Target, Activator of Hsp90 ATPase homologue 1/2-like C-terminal domain-containing protein: MSEASVQVTVSALVRAPVESAWEHWTTPASITQWNAASDDWHTTKATNDLQVGGQFSSTMAAKDDSASFEFSGTYTAVEPLKRIEYVLDDHRRVSITFTASSDAETLIEETFDTEATHTVEQQRSGWQAIMDNYKKFTEAQQ

Starting binder: DLEKVRRFFNNPTAWAYINMLKSQYKSAPKKDRKKAIKKIKKEIRKRVKDKALLKALLKKLERLVKEVERAEQ

Predicted starting complex, target first:
Amino acid sequence: MSEASVQVTVSALVRAPVESAWEHWTTPASITQWNAASDDWHTTKATNDLQVGGQFSSTMAAKDDSASFEFSGTYTAVEPLKRIEYVLDDHRRVSITFTASSDAETLIEETFDTEATHTVEQQRSGWQAIMDNYKKFTEAQQ
Amino acid sequence: DLEKVRRFFNNPTAWAYINMLKSQYKSAPKKDRKKAIKKIKKEIRKRVKDKALLKALLKKLERLVKEVERAEQ
């Protein structure tokens, strides 16, 4: 039996059709607009080979150019407009589901493996903050 | 500076990077781990120009190394 990890789900009810929610989740130009948890950091570059076995990469940088990092992962499932799964370079799994609650509203649920070096609450709060940025960005595009 | 460091460590993307560093160390053969930590520190110094953030990241790396060593005891 493998060692169990705690999984956490963050979510948002996004006032956008599922096609728009999917587009803004997966398009590099959109990702660079919403993928940051705080105002002094931003994602300056994103690439996304959205297929099983494809990789995504994001460059997170301080706006004052004091530091930058690249993060990547590999997709393990891609069901257009419904589900994405990937593993991060540290092997943690992430799953995202898109559920159209109406023709103008989509529930996004993101479930991730937690890691042991930060509290569960820190991780939930940080992942939710990025999800909230995604929601705000996506709704502004409507 | 302190607010910048705090905001960085509350970012899930930053946590993914930190966990990748832990994984790199853990996956190295035990005989090569001193070499691995040296390589990891070199990469951090290339990527981080802010002195306070660099100090905080190197300190975090030291803690991760100790965690890996304890878990393997």

All structures and binding outcomes here are computed predictions, and none was measured in an assay.

## Variant 1: p.Ala14Lys/p.Trp15Tyr

In binder helix 2, Ala14 grazes target Met60, and Trp15 rests against target His118, Gln122 and Gln123. Predicted affinity decreases sharply, and no reliable binding pose emerges. Lysine may fit poorly near the nonpolar methionine, or tyrosine may cover less surface than tryptophan; the effects cannot be separated.

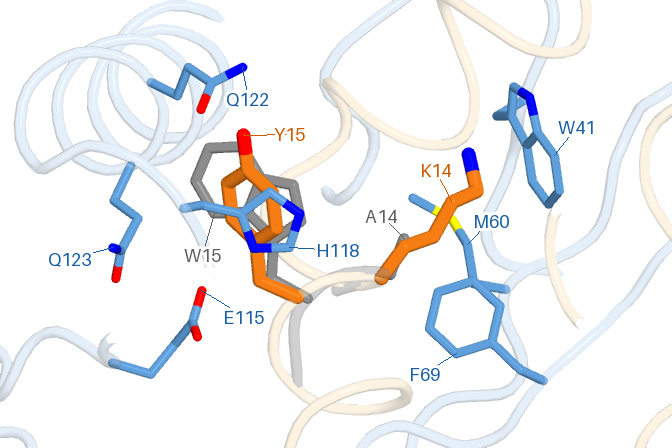
Mutations p.Ala14Lys/p.Trp15Tyr with target Met60, His118, Gln122 and Gln123, old side chains in gray, new ones in orange and target residues in blue. Each close-up shows one of several predicted models, with close polar atoms joined by dashes; the text follows the consensus of the predictions, so the two can differ.

## Variant 2: p.Phe9Asp/p.Pro12Glu

Binder Phe9, in helix 1, brushes target His118, while Pro12, at the start of helix 2, sits against target Gly126, Trp127 and Ile130. The variant comes out far behind in the prediction and cannot be placed with confidence. A carboxylate on that hydrophobic patch is a plausible cause, though losing Phe9 may also matter.

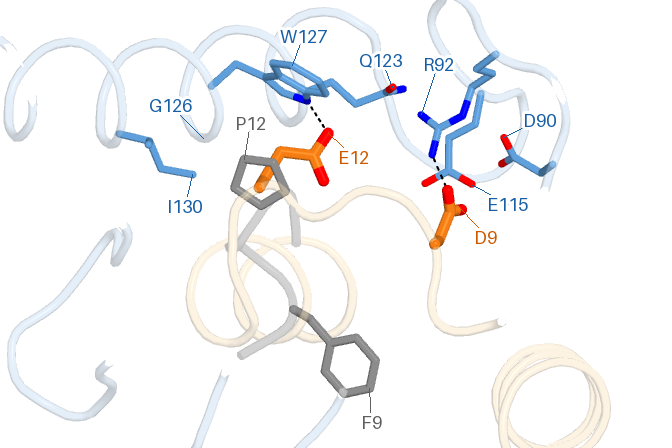
Mutations p.Phe9Asp/p.Pro12Glu with target Gly126, Trp127 and Ile130.

## Variant 3: p.Phe8Leu/p.Lys49Leu

Phe8 in binder helix 1 contacts target Trp41 and Phe69, and binder loop residue Lys49 pairs its backbone with target Ser66. Predicted affinity is essentially unchanged, so neither mutation is kept. Both leucines preserve these contacts, probably because position 8 stays hydrophobic and the hydrogen bond at 49 needs no particular side chain.

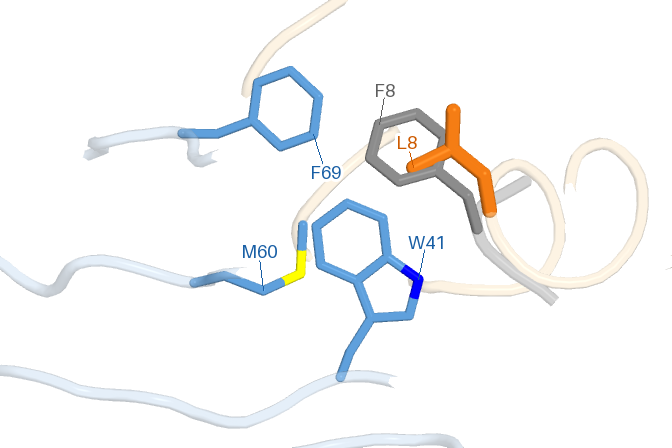
Mutation p.Phe8Leu with target Trp41, Met60 and Phe69.

## Variant 4: p.Thr13Asn/p.Lys60Glu

Binder Thr13, in helix 2, lies against target Met60 and Phe71; Lys60, in helix 4, just reaches target Thr117. The variant is about level with the parent sequence by the score and is set aside. Asn13 hydrogen-bonds to target Asn35 and keeps Phe71 but leaves Met60, perhaps an even trade. Binder Glu60 remains peripheral.

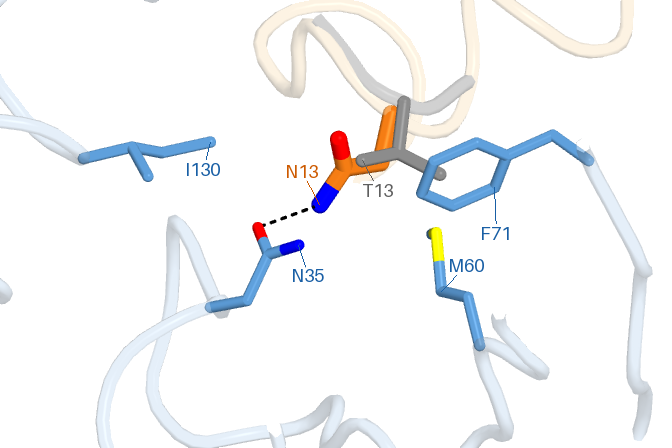
Mutation p.Thr13Asn with target Asn35, Met60 and Phe71.

## Variant 5: p.Lys4Gln/p.Met20Tyr

Lys4 in binder helix 1 forms a salt bridge with target Asp64, and Met20 in helix 2 skims target Asp89 and Asp90. Predicted affinity is lower, with no dependable pose. Neutral glutamine cannot form the salt bridge, which may explain the loss, although the bulky tyrosine could contribute.

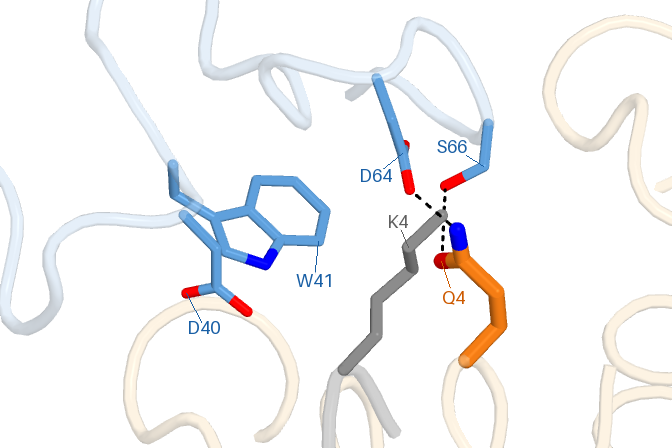
Mutation p.Lys4Gln with target Asp40, Asp64 and Ser66.

## Variant 6: p.Phe9Tyr/p.Trp15Tyr

Binder Phe9 lightly touches target His118, and binder Trp15 covers that histidine along with target Gln122 and Gln123. This pair is inferior by the score, and its placement is uncertain. Both variants carrying Tyr15 lose ground, suggesting that the larger indole ring matters, but neither tests that mutation alone.

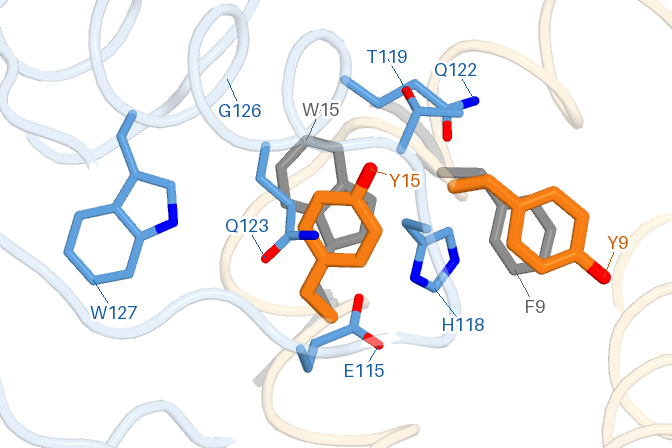
Mutations p.Phe9Tyr/p.Trp15Tyr with target His118, Gln122 and Gln123.

## Variant 7: p.Asn11Asp/p.Thr13Leu

Binder Asn11, in the loop before helix 2, touches target Met60, and binder Thr13 touches both Met60 and Phe71. Predicted affinity hardly moves, and the parent sequence stays. Asp11 keeps its contact, while Leu13 adds target Asn35 and Ile130. The extra packing brings no evident gain, and the contacts do not show why.

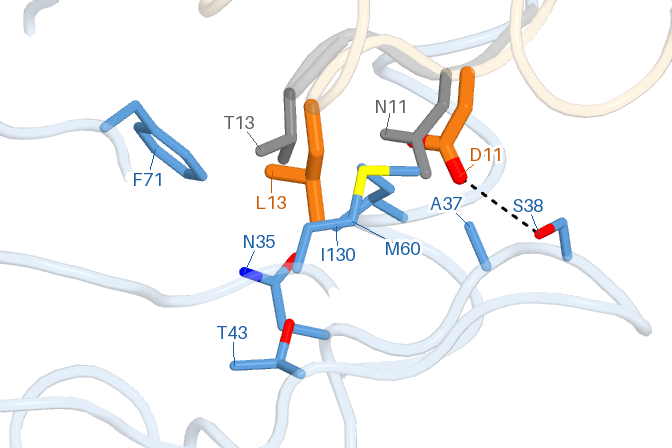
Mutations p.Asn11Asp/p.Thr13Leu with target Asn35, Met60, Phe71 and Ile130.

## Variant 8: p.Ala14Ile/p.Asn19Lys

Along binder helix 2, Ala14 has only a glancing contact with target Met60, and Asn19 meets target Asp90 and Glu115. The prediction is a near tie, and neither mutation is carried forward. Ile14 reaches target Trp41 and Phe69, and Lys19 adds target Arg92. Repulsion from that arginine might offset the new packing.

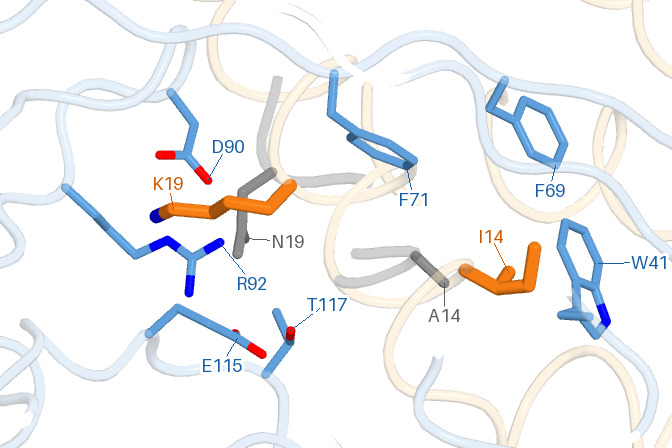
Mutations p.Ala14Ile/p.Asn19Lys with target Trp41, Phe69, Asp90, Arg92 and Glu115.

## Variant 9: p.Lys22Gly/p.Leu53Ile

Binder Lys22 in helix 2 and Leu53 in helix 4 graze target Thr117 and Ala67, respectively. Predicted affinity holds steady, leaving the parent sequence in place. Gly22 makes no stable contact and Ile53 only brushes target Ser66, so both positions probably contribute little.

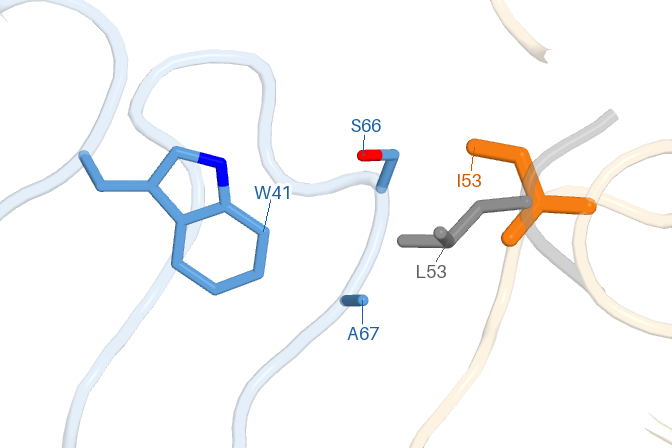
Mutation p.Leu53Ile with target Trp41, Ser66 and Ala67.

## Variant 10: p.Ala16Thr/p.Tyr17Trp

In binder helix 2, Ala16 contacts target Phe71, and Tyr17 contacts target Phe69 and Phe71. Predicted affinity increases greatly, and this variant becomes the parent sequence.

Thr16 keeps Phe71, adds target Leu88 and Asp90, and hydrogen-bonds to target Arg92. Its methyl and hydroxyl groups seem suited to this border between nonpolar and charged surface. Trp17 lies against Phe69 alone, perhaps offering it a broader ring face. Elsewhere, binder Arg7 gains a salt bridge to target Asp40, and binder Asn10 a hydrogen bond to target Gln122. Either mutation, or both, could drive the gain.

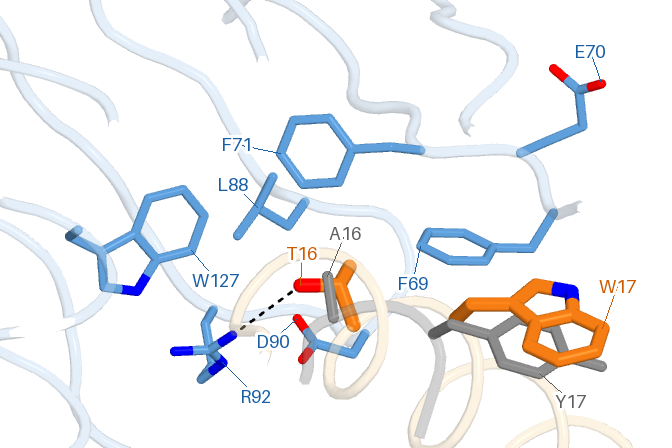
Mutations p.Ala16Thr/p.Tyr17Trp with target Phe69, Phe71, Leu88, Asp90 and Arg92.

## Variant 11: p.Arg7Tyr/p.Val48Asn

Arg7 in binder helix 1 forms a salt bridge with target Asp40, and binder loop residue Val48 rests on target Ala67. Against the new parent sequence, predicted affinity is much lower. Tyr7 moves to target Ser38 and Trp41, Asn48 keeps Ala67, and hydrogen bonds to target His118 and Gln122 disappear. The lost charge pair may be responsible, as may a polar residue facing alanine.

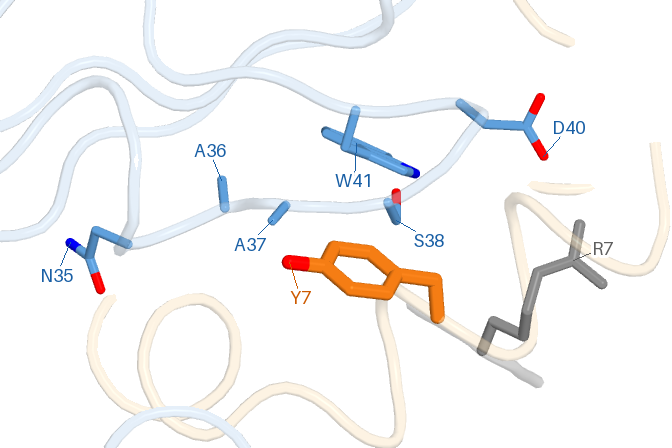
Mutation p.Arg7Tyr with target Ser38, Asp40 and Trp41.

## Variant 12: p.Thr16Lys/p.Met20His

Binder Thr16 sits among target Phe71, Leu88 and Asp90 and bonds to Arg92, while binder Met20 now leans on target Asp89. The variant comes out behind in the prediction. The pose shifts, with Lys16 lying across target Met60, Phe69 and Phe71, and His20 hydrogen-bonding to Asp89. A long cation plausibly cannot occupy threonine's place beside the arginine.

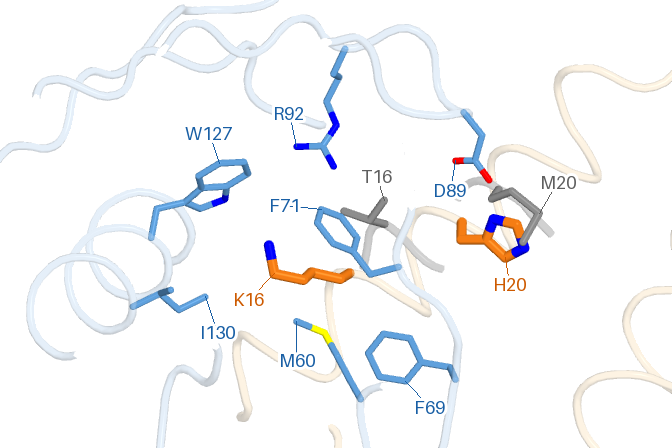
Mutations p.Thr16Lys/p.Met20His with target Met60, Phe69, Phe71, Asp89 and Arg92.

## Variant 13: p.Trp17Phe/p.Met20Ala

Binder Trp17 contacts target Phe69, and binder Met20 contacts target Asp89. By the score, the variant is far inferior. Phe17 still meets Phe69 and Ala20 touches target Asp89 and Asp90, but the binder loses hydrogen bonds to target His118 and Gln122, and its Thr13 leaves target Trp127. The smaller side chains may seat the helix differently.

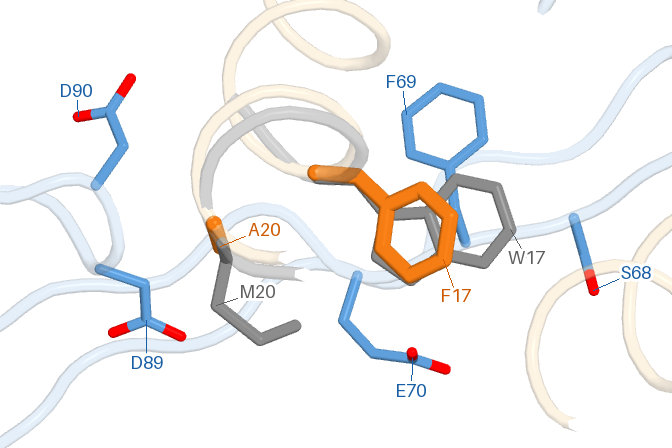
Mutations p.Trp17Phe/p.Met20Ala with target Phe69, Asp89 and Asp90.

## Variant 14: p.Met20Ala/p.Arg47Lys

Binder Met20 touches target Asp89. Arg47, in binder helix 3, pairs its backbone with target Ser68, contacts Phe69 and forms a salt bridge with Glu70. Predicted affinity is about the same, and the pair is not adopted. Ala20 again touches Asp89 and Asp90, while Lys47 keeps only the Ser68 contacts. Since Ala20 is tolerated here, p.Trp17Phe is the likelier cause of the drop in variant 13.

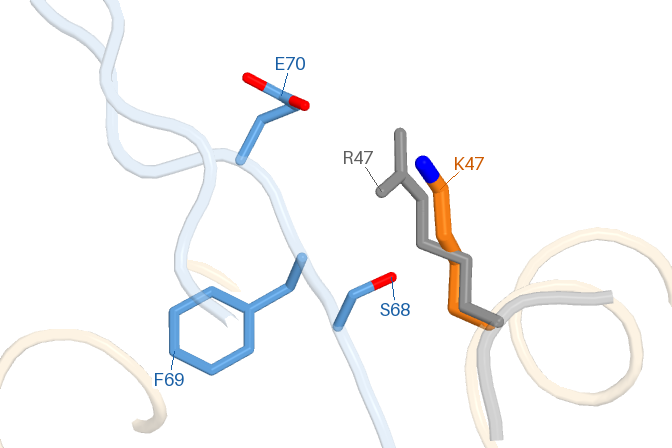
Mutation p.Arg47Lys with target Ser68, Phe69 and Glu70.

## Variant 15: p.Thr13Gln/p.Arg47Lys

In the parent sequence, Thr13 contacts target Met60, Phe69, Phe71 and Trp127, and Arg47 engages target Ser68, Phe69 and Glu70. The variant comes out far ahead in the prediction, and both mutations pass into the parent sequence.

Gln13 hydrogen-bonds to target Asn35 while lying against Met60, Phe69, Phe71 and Ile130. Lys47 retains Ser68, and binder Trp15 gains a hydrogen bond to target Glu115. Lys47 also appears in the neutral variant 14, which points to Gln13 without strictly isolating it. Glutamine may combine the hydrogen bond of Asn13 with the reach of Leu13, though those were tried in an earlier parent sequence.

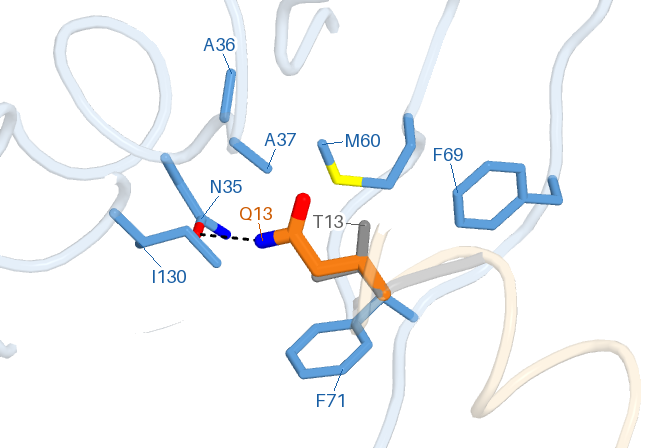
Mutation p.Thr13Gln with target Asn35, Met60, Phe69, Phe71 and Ile130.

## Variant 16: p.Asp1Ser/p.Arg7Lys

The binder's N-terminal Asp1 has no lasting target contact, and its Arg7 pairs with target Asp40. Predicted affinity decreases. Ser1 likewise makes no lasting contact, Lys7 scarcely reaches Asp40, and binder Trp15 switches its hydrogen bond from target Glu115 to His118. Lysine may be a poor substitute for arginine, whose guanidinium group can engage both carboxylate oxygens.

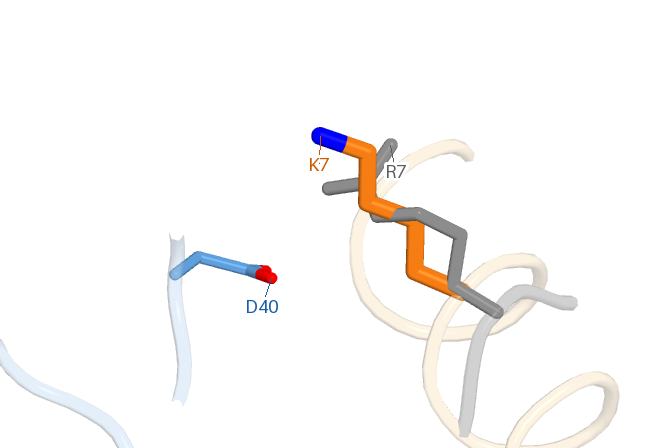
Mutation p.Arg7Lys with target Asp40.

## Variant 17: p.Arg7Lys/p.Ser23Val

Binder Arg7 bridges to target Asp40, and Ser23 in binder helix 2 hydrogen-bonds to target His91. The variant is inferior to the parent sequence by the score. Lys7 keeps the salt bridge this time, while Val23 touches target Asp90 and His91 without the hydrogen bond. The missing hydroxyl, a less favorable lysine bridge, or both could account for the loss.

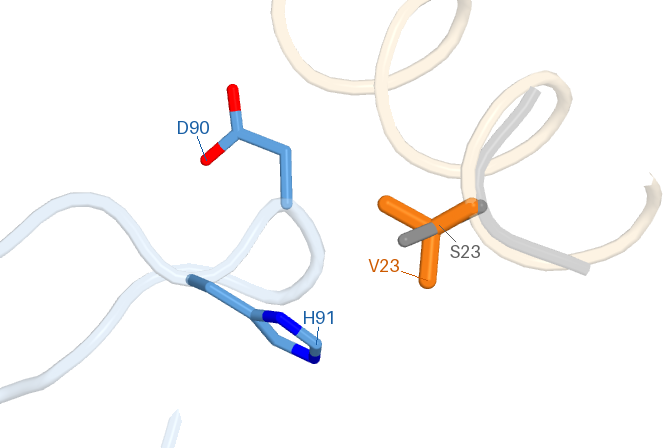
Mutation p.Ser23Val with target Asp90 and His91.

## What the predictions favor

The best design is variant 15, which carries p.Thr13Gln/p.Ala16Thr/p.Tyr17Trp/p.Arg47Lys. Its interface is confidently modelled, and its predicted affinity is far higher than that of the starting binder.

Final binder: DLEKVRRFFNNPQAWTWINMLKSQYKSAPKKDRKKAIKKIKKEIRKKVKDKALLKALLKKLERLVKEVERAEQ

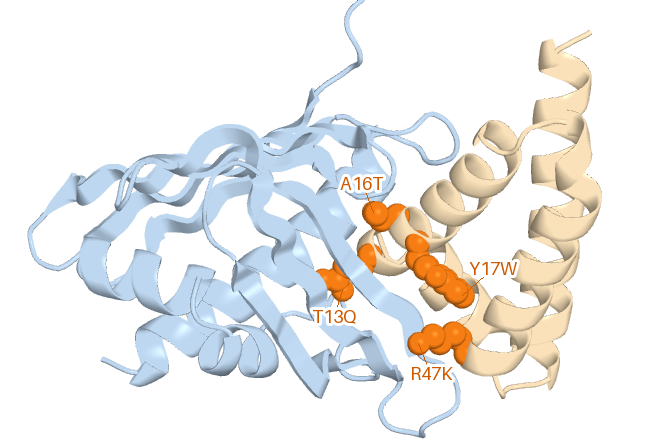
The final complex, with the target in pale blue, the binder in pale orange and side chains that differ from the start as orange spheres.

The predictions favor a binder whose helix 2 covers the target's hydrophobic Met60, Phe69, Phe71, Trp127 and Ile130 while hydrogen-bonding to the polar residues around them. Binder Gln13 and Thr16 do both jobs, reaching target Asn35 and Arg92, respectively. Alongside them, the favored binder has a compact, nonpolar proline at 12 and large tryptophan rings at 15 and 17. Because the mutations come in pairs, each preference is an inference.

Around this core, the predictions favor binder Lys4 and Arg7 opposite target Asp64 and Asp40, and possibly a hydroxyl at binder position 23 for target His91. Binder position 8 accepts either phenylalanine or leucine against target Trp41 and Phe69. Binder positions 47, 49 and 50 hold target Ser68 and Ser66 through backbone hydrogen bonds, which survive the substitutions tried at 47 and 49.

The binder changes to avoid, all found in variants with lower predicted affinity, are charged residues at 9, 12, 14 or 16, smaller rings at 15 or 17, loss of the positive charge at 4, and replacement of Arg7, even by lysine.